Substitutions in a nanobody against anti-sigma F factor antagonist

Target, anti-sigma F factor antagonist from Clostridia: MALQLEKRDRSLIAFIDGELDHHCAASIRETLDSAYQQAQIKNLILDFSKLTFMDSSGIGVIIGRYKMVQAGKGKMLITGISANVLRLLTLSGIHKIIPIVNNVETALKTV

Starting nanobody, numbered sequentially along its chain: DVQLQASGGGSVQAGGSLRLSCVASQNNIGNMLLGWYRQVPGSQRERVALIVQEYTFYAGSVEGRFTISRDNAKNSIYLQMNNLKPEDSAVYYCRAYDYNEYWGQGTQVTVSS

Modelled complex:
Amino acid sequence: MALQLEKRDRSLIAFIDGELDHHCAASIRETLDSAYQQAQIKNLILDFSKLTFMDSSGIGVIIGRYKMVQAGKGKMLITGISANVLRLLTLSGIHKIIPIVNNVETALKTV
Amino acid sequence: DVQLQASGGGSVQAGGSLRLSCVASQNNIGNMLLGWYRQVPGSQRERVALIVQEYTFYAGSVEGRFTISRDNAKNSIYLQMNNLKPEDSAVYYCRAYDYNEYWGQGTQVTVSS
């Protein structure tokens, strides 16, 4: 599992490669929170194009970051999602509160 | 393979309370999507409540009256139902999901006016 971060304007972009599950959820949470709290960051984009698996711990990471971004009046988007992960997000209801778009370029135009 | 055993249903007058329980056969539900659903005859099951880690979500019709919780030590999921209304009458099912879908057998809740 690898996490790559980029900053573009006021948006933090997180590329998650591998699994987002109970094994790594706490580490990913801490890294995202630290990076998001930098000055001038407002929005969060999660790219799942290389994500291979996610469980409810991963859903918890997404919800907690949504609440953090919402508290700062930013926008949060998810990109690059597979059919299996989309089903998990749909059953959790996240698709109703966090926009899911095709790729990072589209997400950047939306923020 | 996870088996879910639901209990706690019954008959109650409007304004009353019931507590539903659901016991899982294995200690692996902590990483699953866990919820309660309900169904009246002739309709689809509808989601009533969902718990994801420390976060809870409710259908608008039950928000403020129902509380979902879990106890990992007892491998159990609960639904506390307060201020019950006749429209809450249904069979209630607990559910666990991890790309495999597991349902409890259901427990009947009947609320009389």

All structures and outcomes here are computed rather than measured, with each effect judged by comparing predicted interfaces.

1. What does L50→R + Y97→L do to the starting nanobody? Result: Computed binding goes down sharply, so the starting design remains the current lead. In that design, L50 in CDR2 rests against target S92, while Y97 in CDR3 lies on target R87, L88 and L91 and hydrogen-bonds to R87. The mutant cannot be placed reliably, so its contacts are unknown. Either the new charge or the loss of the broad ring might suit this largely nonpolar patch poorly.

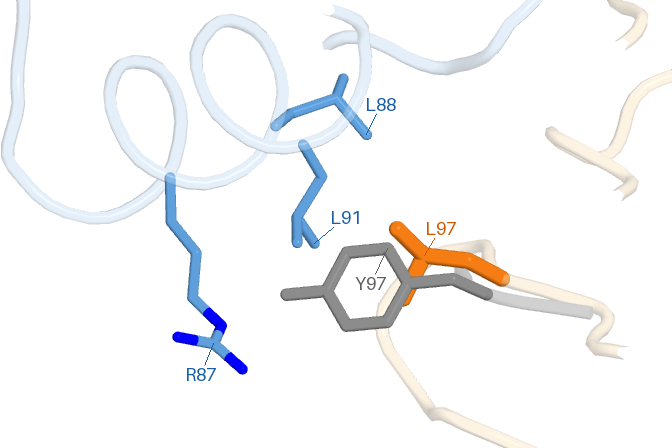
Y97→L laid onto the earlier design's pose, with the old side chain gray, the new one orange and target R87, L88 and L91 blue. The close-ups each come from a single predicted structure, whose polar contacts are dashed; a bond that most other predictions lack is treated as absent in the text.

2. How does the nanobody fare with Y97→F + Y99→G in CDR3? Result: The modelled interaction gets much weaker, and no dependable complex emerges. Binder Y99 normally sits against target F53, N84 and L88 and hydrogen-bonds to the backbone of target M54. Glycine removes that whole side chain, whereas F97 lacks only a hydroxyl. Position 99 is therefore the likelier cause, though the pairing cannot establish that.

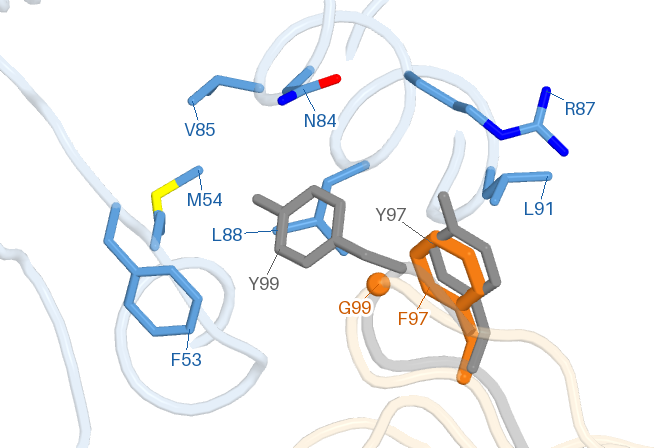
Y97→F + Y99→G overlaid on the earlier pose, with target F53, M54, N84, R87, L88 and L91.

3. What follows from L50→K + Y55→S in the binder's CDR2? Result: This pair is predicted to impair binding severely. The ring of binder Y55 covers G60, I63 and K67 on a target helix, where the glycine leaves room for a flat side chain. Serine is probably too small to fill that space, and lysine brings a charge toward target S92. Both explanations are inferences, as the mutant's position is uncertain.

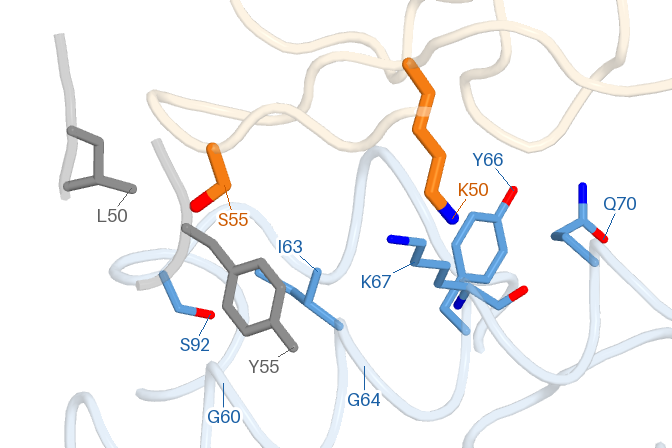
L50→K + Y55→S with target G60, I63, K67 and S92.

4. How does N31→G + L50→F affect the binder? Result: It underperforms badly in silico, with no trustworthy placement. In CDR1, N31 hydrogen-bonds to target H22 and S57, touches target D55 and bonds through its backbone to target S56. Glycine gives up the side-chain contacts and may loosen the loop, while phenylalanine may be too bulky beside target S92.

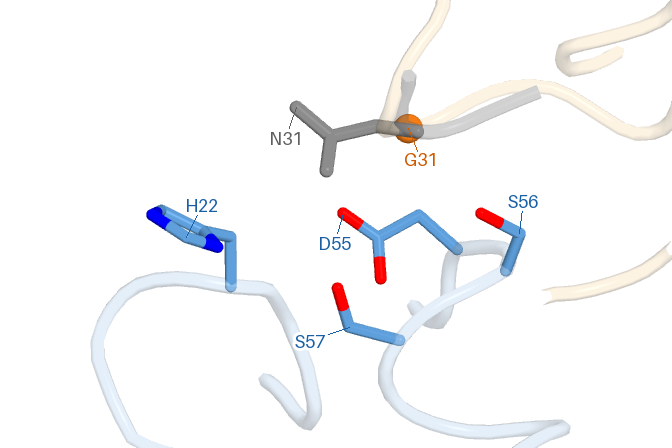
N31→G beside target H22, D55, S56 and S57.

5. What happens when the binder carries L33→P + Y97→T? Result: Computed binding drops steeply, and the mutant's contacts cannot be read with confidence. L33 in CDR1 and Y97 in CDR3 both lean on target L88 and L91, with L33 also reaching target S92. Proline could distort the backbone, and threonine offers these leucines much less surface than a ring.

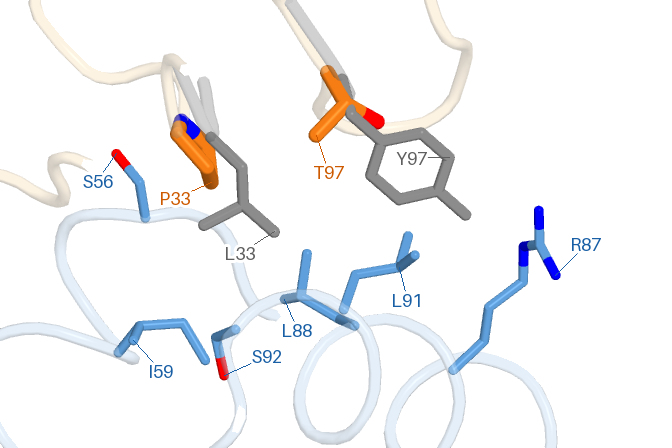
L33→P + Y97→T superimposed on the earlier pose, with target S56, I59, R87, L88, L91 and S92.

6. Does Y55→F + Y97→R help or hinder the nanobody? Result: The mutant is expected to be a far weaker binder and has no reliable bound arrangement. Phenylalanine keeps the ring that lay over target G60, I63 and K67. Arginine is the more drastic change, placing a positive charge where tyrosine bonded to the positive target R87. Repulsion is plausible, but neither substitution is tested alone.

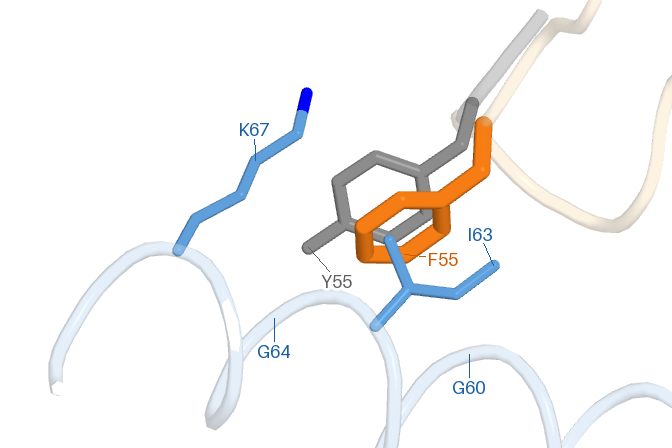
Y55→F set onto the earlier pose, with target G60, I63, G64 and K67.

7. What does N31→H + Q53→S do to the binder? Result: The modelled interaction gets stronger, and this mutant becomes the current lead. H31 keeps the contacts with target H22 and D55 and the backbone bonds to target S56, but loses asparagine's side-chain hydrogen bonds. In CDR2, Q53 bonded to target S56, whereas S53 only grazes the surface. Elsewhere, binder L33 reaches target S56, binder Y55 bonds to the backbone of target G64, and binder R95 eases away from target L91 and the like-charged R87. The gain may come from this overall resettling.

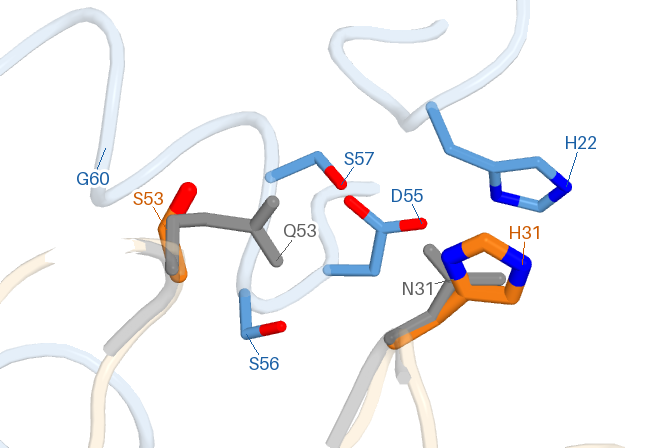
N31→H + Q53→S among target H22, D55, S56, S57 and G60.

8. How does the current lead respond to Y97→W + Y99→D? Result: Computed binding falls a long way, leaving no credible complex. Tryptophan may crowd the site where binder Y97 meets target R87, L88 and L91. Aspartate replaces the ring lying against target F53 and L88 with a short, charged group, which is probably costly to bury there.

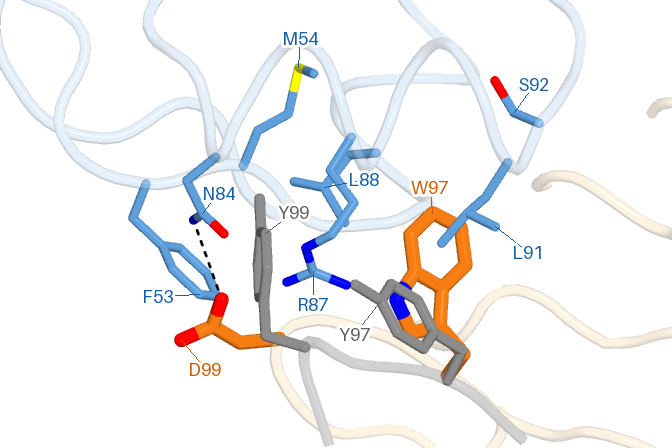
Y97→W + Y99→D with target F53, M54, N84, R87, L88 and L91.

9. What is the effect of L50→T + S53→D in CDR2? Result: A much weaker binder is expected, and its orientation is unresolved. Threonine shortens the side chain that meets target S92. Aspartate adds a charge where serine merely skimmed target S56, S57 and G60, with no positive partner among them. Either could matter, but these modest contacts do not clearly explain so large a loss.

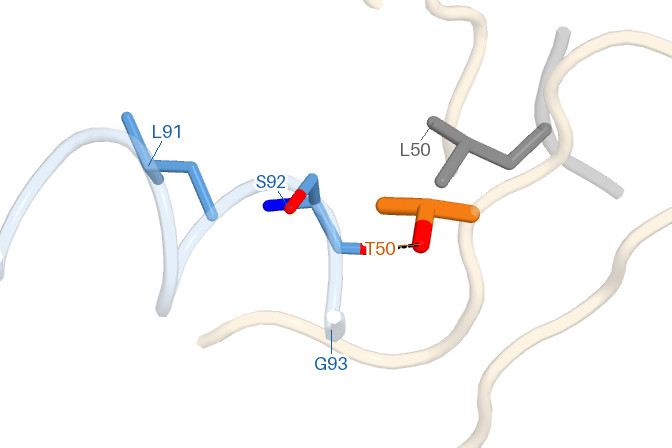
L50→T near target L91, S92 and G93.

10. How does the binder fare with V52→I + D98→N? Result: Computed binding goes up, and both substitutions join the current lead. In CDR2, V52 touched target I59 and I63, while the larger I52 meets target S56, I59 and S92. Binder L33 also gains target I59, although binder M32 loses its backbone bond to target S56. Fuller packing is a reasonable explanation. Binder position 98 makes no steady contact before or after, but removing its charge could also contribute.

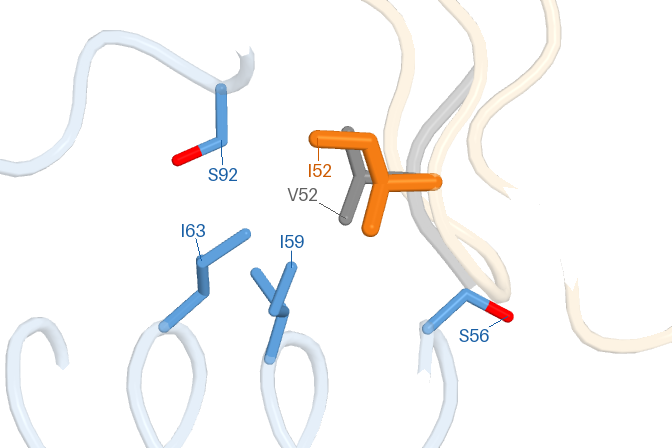
V52→I with target S56, I59, I63 and S92.

11. What comes of H31→N + Y99→V in the current lead? Result: The mutant underperforms by a wide margin in silico and cannot be positioned with certainty. Asparagine already fitted beside target H22 and D55 in the starting design, so suspicion falls mainly on valine. It is nonpolar, but lacks tyrosine's reach toward target F53 and its hydroxyl for the target M54 backbone.

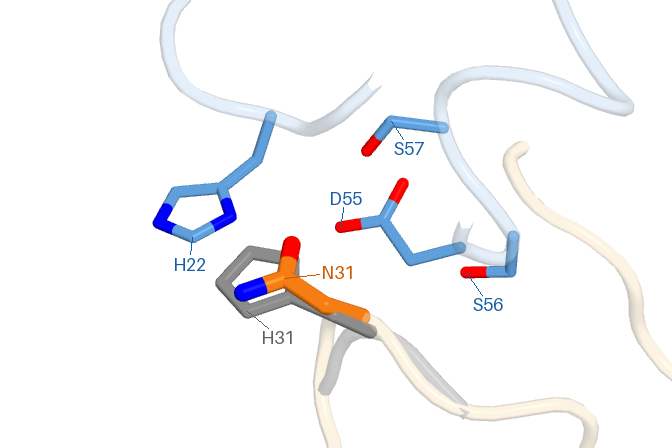
H31→N next to target H22, D55, S56 and S57.

12. Does F57→I + Y99→F help or hinder the binder? Result: The modelled interaction gets far weaker. F99 still lies against target F53, N84 and L88, but the hydrogen bond to the target M54 backbone is gone. In CDR2, F57 rested on target I63, whereas I57 only brushes target S92. Binder L33 also loses target S56 and I59. The ring alone may be insufficient at 99, although the change at 57 could equally be responsible.

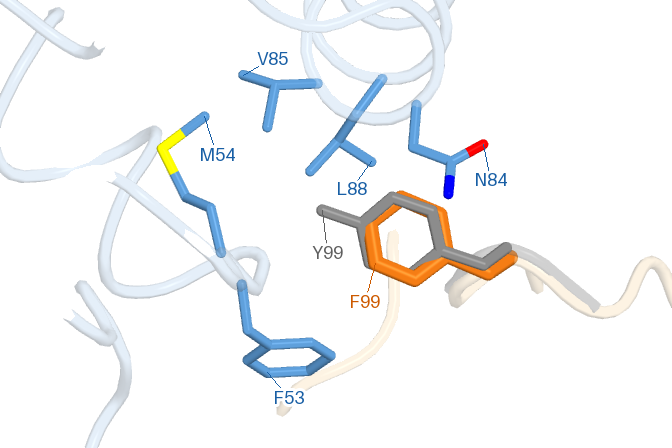
Y99→F amid target F53, M54, N84, V85 and L88.

13. What does S53→Q + Y99→D do to the current lead? Result: It is predicted to impair binding greatly. Binder Q53 recovers its hydrogen bond to target S56, as does the backbone of binder M32. D99, however, scarcely reaches target F53 and loses tyrosine's contacts with target M54, N84 and L88. The restored bonds apparently cannot make up for vacating that site.

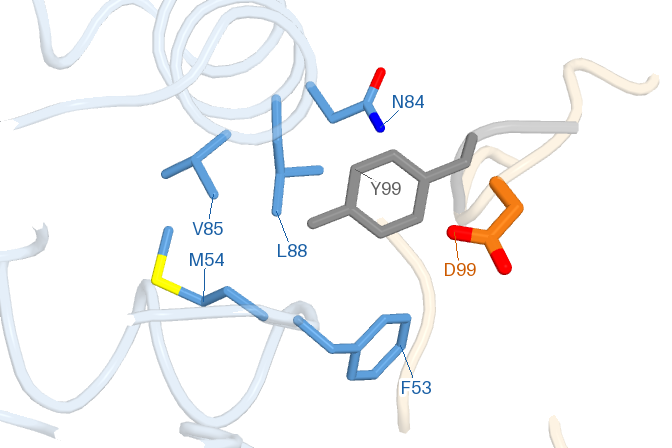
Y99→D with target F53, M54, N84, V85 and L88.

14. How does G30→E + L33→E in CDR1 turn out? Result: Computed binding goes down heavily, with no convincing docked structure. Binder G30 has only glancing contact with target S56, but L33 nestles among target S56, I59, L88, L91 and S92, bridging two helices. Burying a carboxylate in that mostly hydrophobic setting is probably unfavorable, and glutamate at 30 may add to the cost.

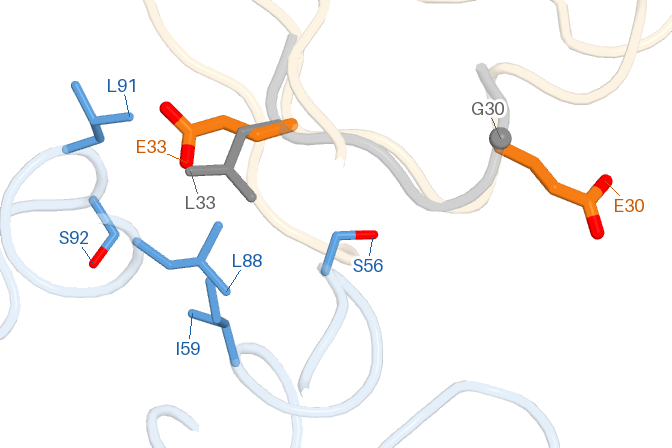
G30→E + L33→E laid over the earlier pose, with target S56, I59, L88, L91 and S92.

15. What happens with Y55→W + R95→I in the binder? Result: The modelled interaction weakens greatly, and the new contacts are uncertain. Binder Y55 lies along target G60, I63 and K67, where a larger ring may not fit. R95 in CDR3 hardly contacts target L91, so any effect of isoleucine could be indirect, perhaps through loop shape.

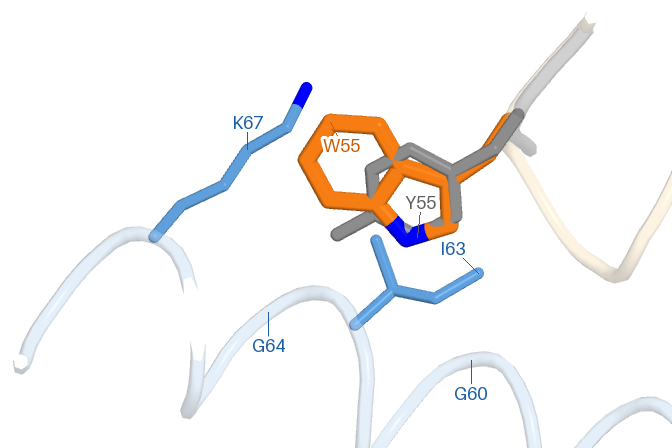
Y55→W alongside target G60, I63, G64 and K67.

16. How does I52→V + Y99→R compare with the current lead? Result: It is expected to be a weaker binder. R99 keeps contact with target F53 and forms a salt bridge with target E19, but gives up target M54, N84 and L88. V52 retains only target I59. Binder S53 gains a backbone bond to target S56, while binder H31 loses one, along with its target D55 contact, and binder L33 leaves target L91. The salt bridge may soften these losses without repaying them.

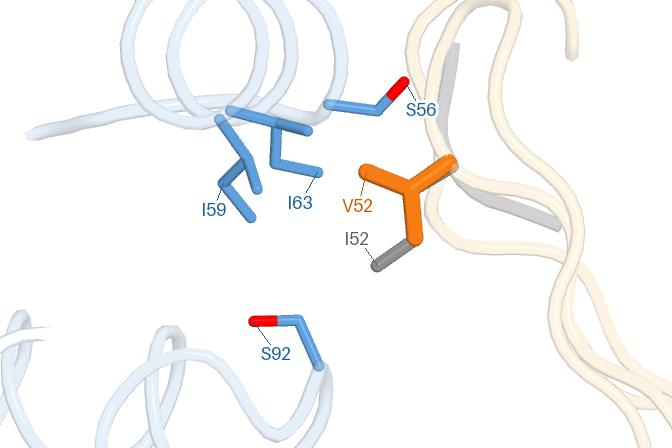
I52→V beside target S56, I59, I63 and S92.

17. What follows from H31→D + Y99→D in the binder? Result: Computed binding declines sharply, and no reliable complex is found. Binder H31 sat against target H22 and D55, so aspartate there may be repelled by D55. The other aspartate again removes the ring and hydroxyl that engaged target F53 and M54.

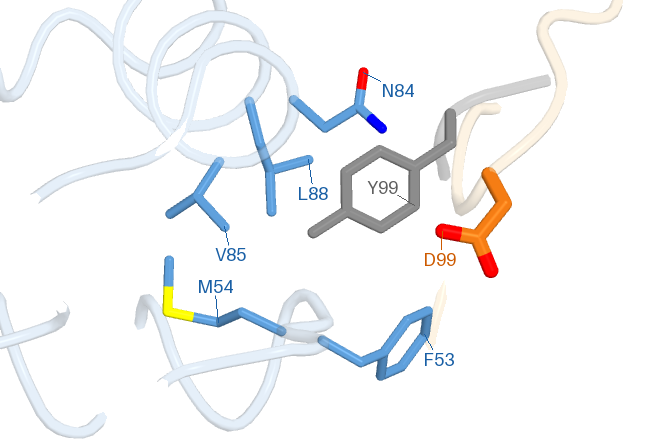
Y99→D placed on the earlier pose, with target F53, M54, N84, V85 and L88.

18. What is the effect of M32→T + Y55→N on the nanobody? Result: It underperforms severely in silico, with its placement in doubt. M32 in CDR1 only skims target S56, though threonine might alter the loop. Asparagine at 55 is smaller and more polar than tyrosine and probably cannot cover target G60 and I63 as well.

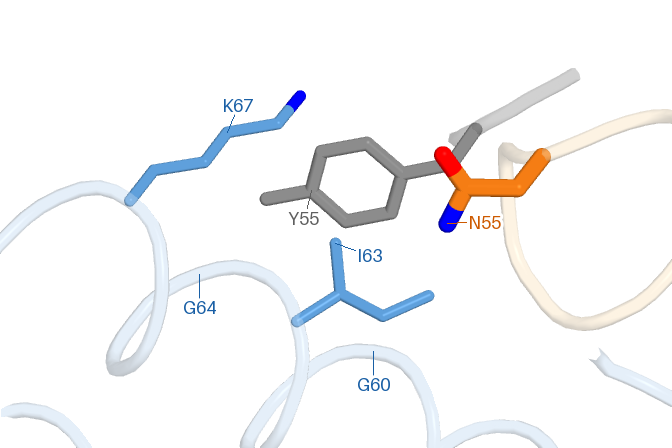
Y55→N near target G60, I63, G64 and K67.

19. How does the binder respond to G30→S + Y97→F? Result: The pair is predicted to improve binding greatly, and this mutant becomes the current lead. S30, like glycine, only brushes target S56. Y97 touched target L88 and L91 but no longer bonded to target R87, so its hydroxyl may have been dispensable. F97 keeps target L91, the backbone of binder Y99 gains a hydrogen bond to target R87, and binder L33 loses target L88 and L91. These shifts do not fully explain the size of the gain or show which substitution supplies it.

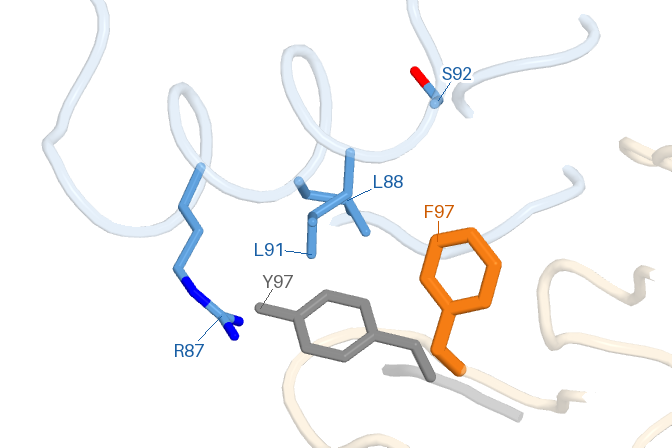
Y97→F with target R87, L88, L91 and S92.

The best design overall is mutant 19, expected to be a far stronger binder than the starting nanobody. It carries G30→S + N31→H + V52→I + Q53→S + Y97→F + D98→N, and its interface is predicted with confidence.

Final sequence: DVQLQASGGGSVQAGGSLRLSCVASQNNISHMLLGWYRQVPGSQRERVALIISEYTFYAGSVEGRFTISRDNAKNSIYLQMNNLKPEDSAVYYCRAFNYNEYWGQGTQVTVSS

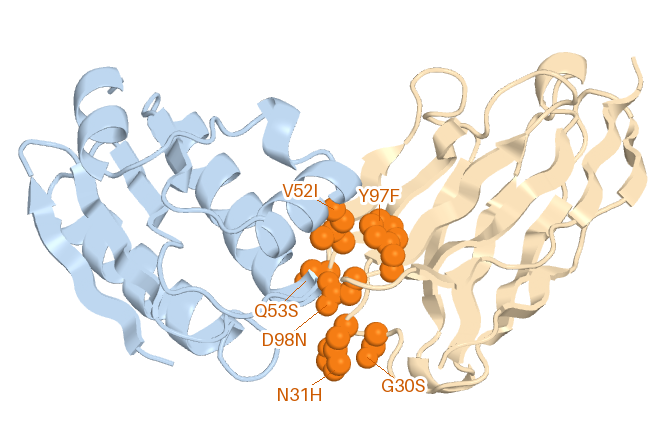
The whole final complex, with the target pale blue, the binder pale orange and side chains that differ from the start as orange spheres.

The predictions favor a binder that covers the target's helices with nonpolar and aromatic side chains. Aliphatic L33 and I52 meet target S56, I59 and S92, the rings of Y55 and F57 cover the area around target I63, and F97 rests on target L91. At binder position 99 they favor tyrosine, whose ring meets target F53 and L88 while its hydroxyl reaches the target M54 backbone.

They also favor hydrogen bonds involving backbone atoms. The main chain of binder H31 and M32 holds target S56, with the histidine ring against target H22 and D55. In the final complex, the neutral binder N98 bonds to the target M54 backbone and touches target L88. A small serine is accommodated at binder positions 30 and 53.

The predictions argue against replacing binder L33, L50, Y55, F57 or Y99, against giving up the ring at 97, and against adding charge, notably acidic groups, to this face. Because every substitution came with a partner, these preferences are inferred from patterns across mutants.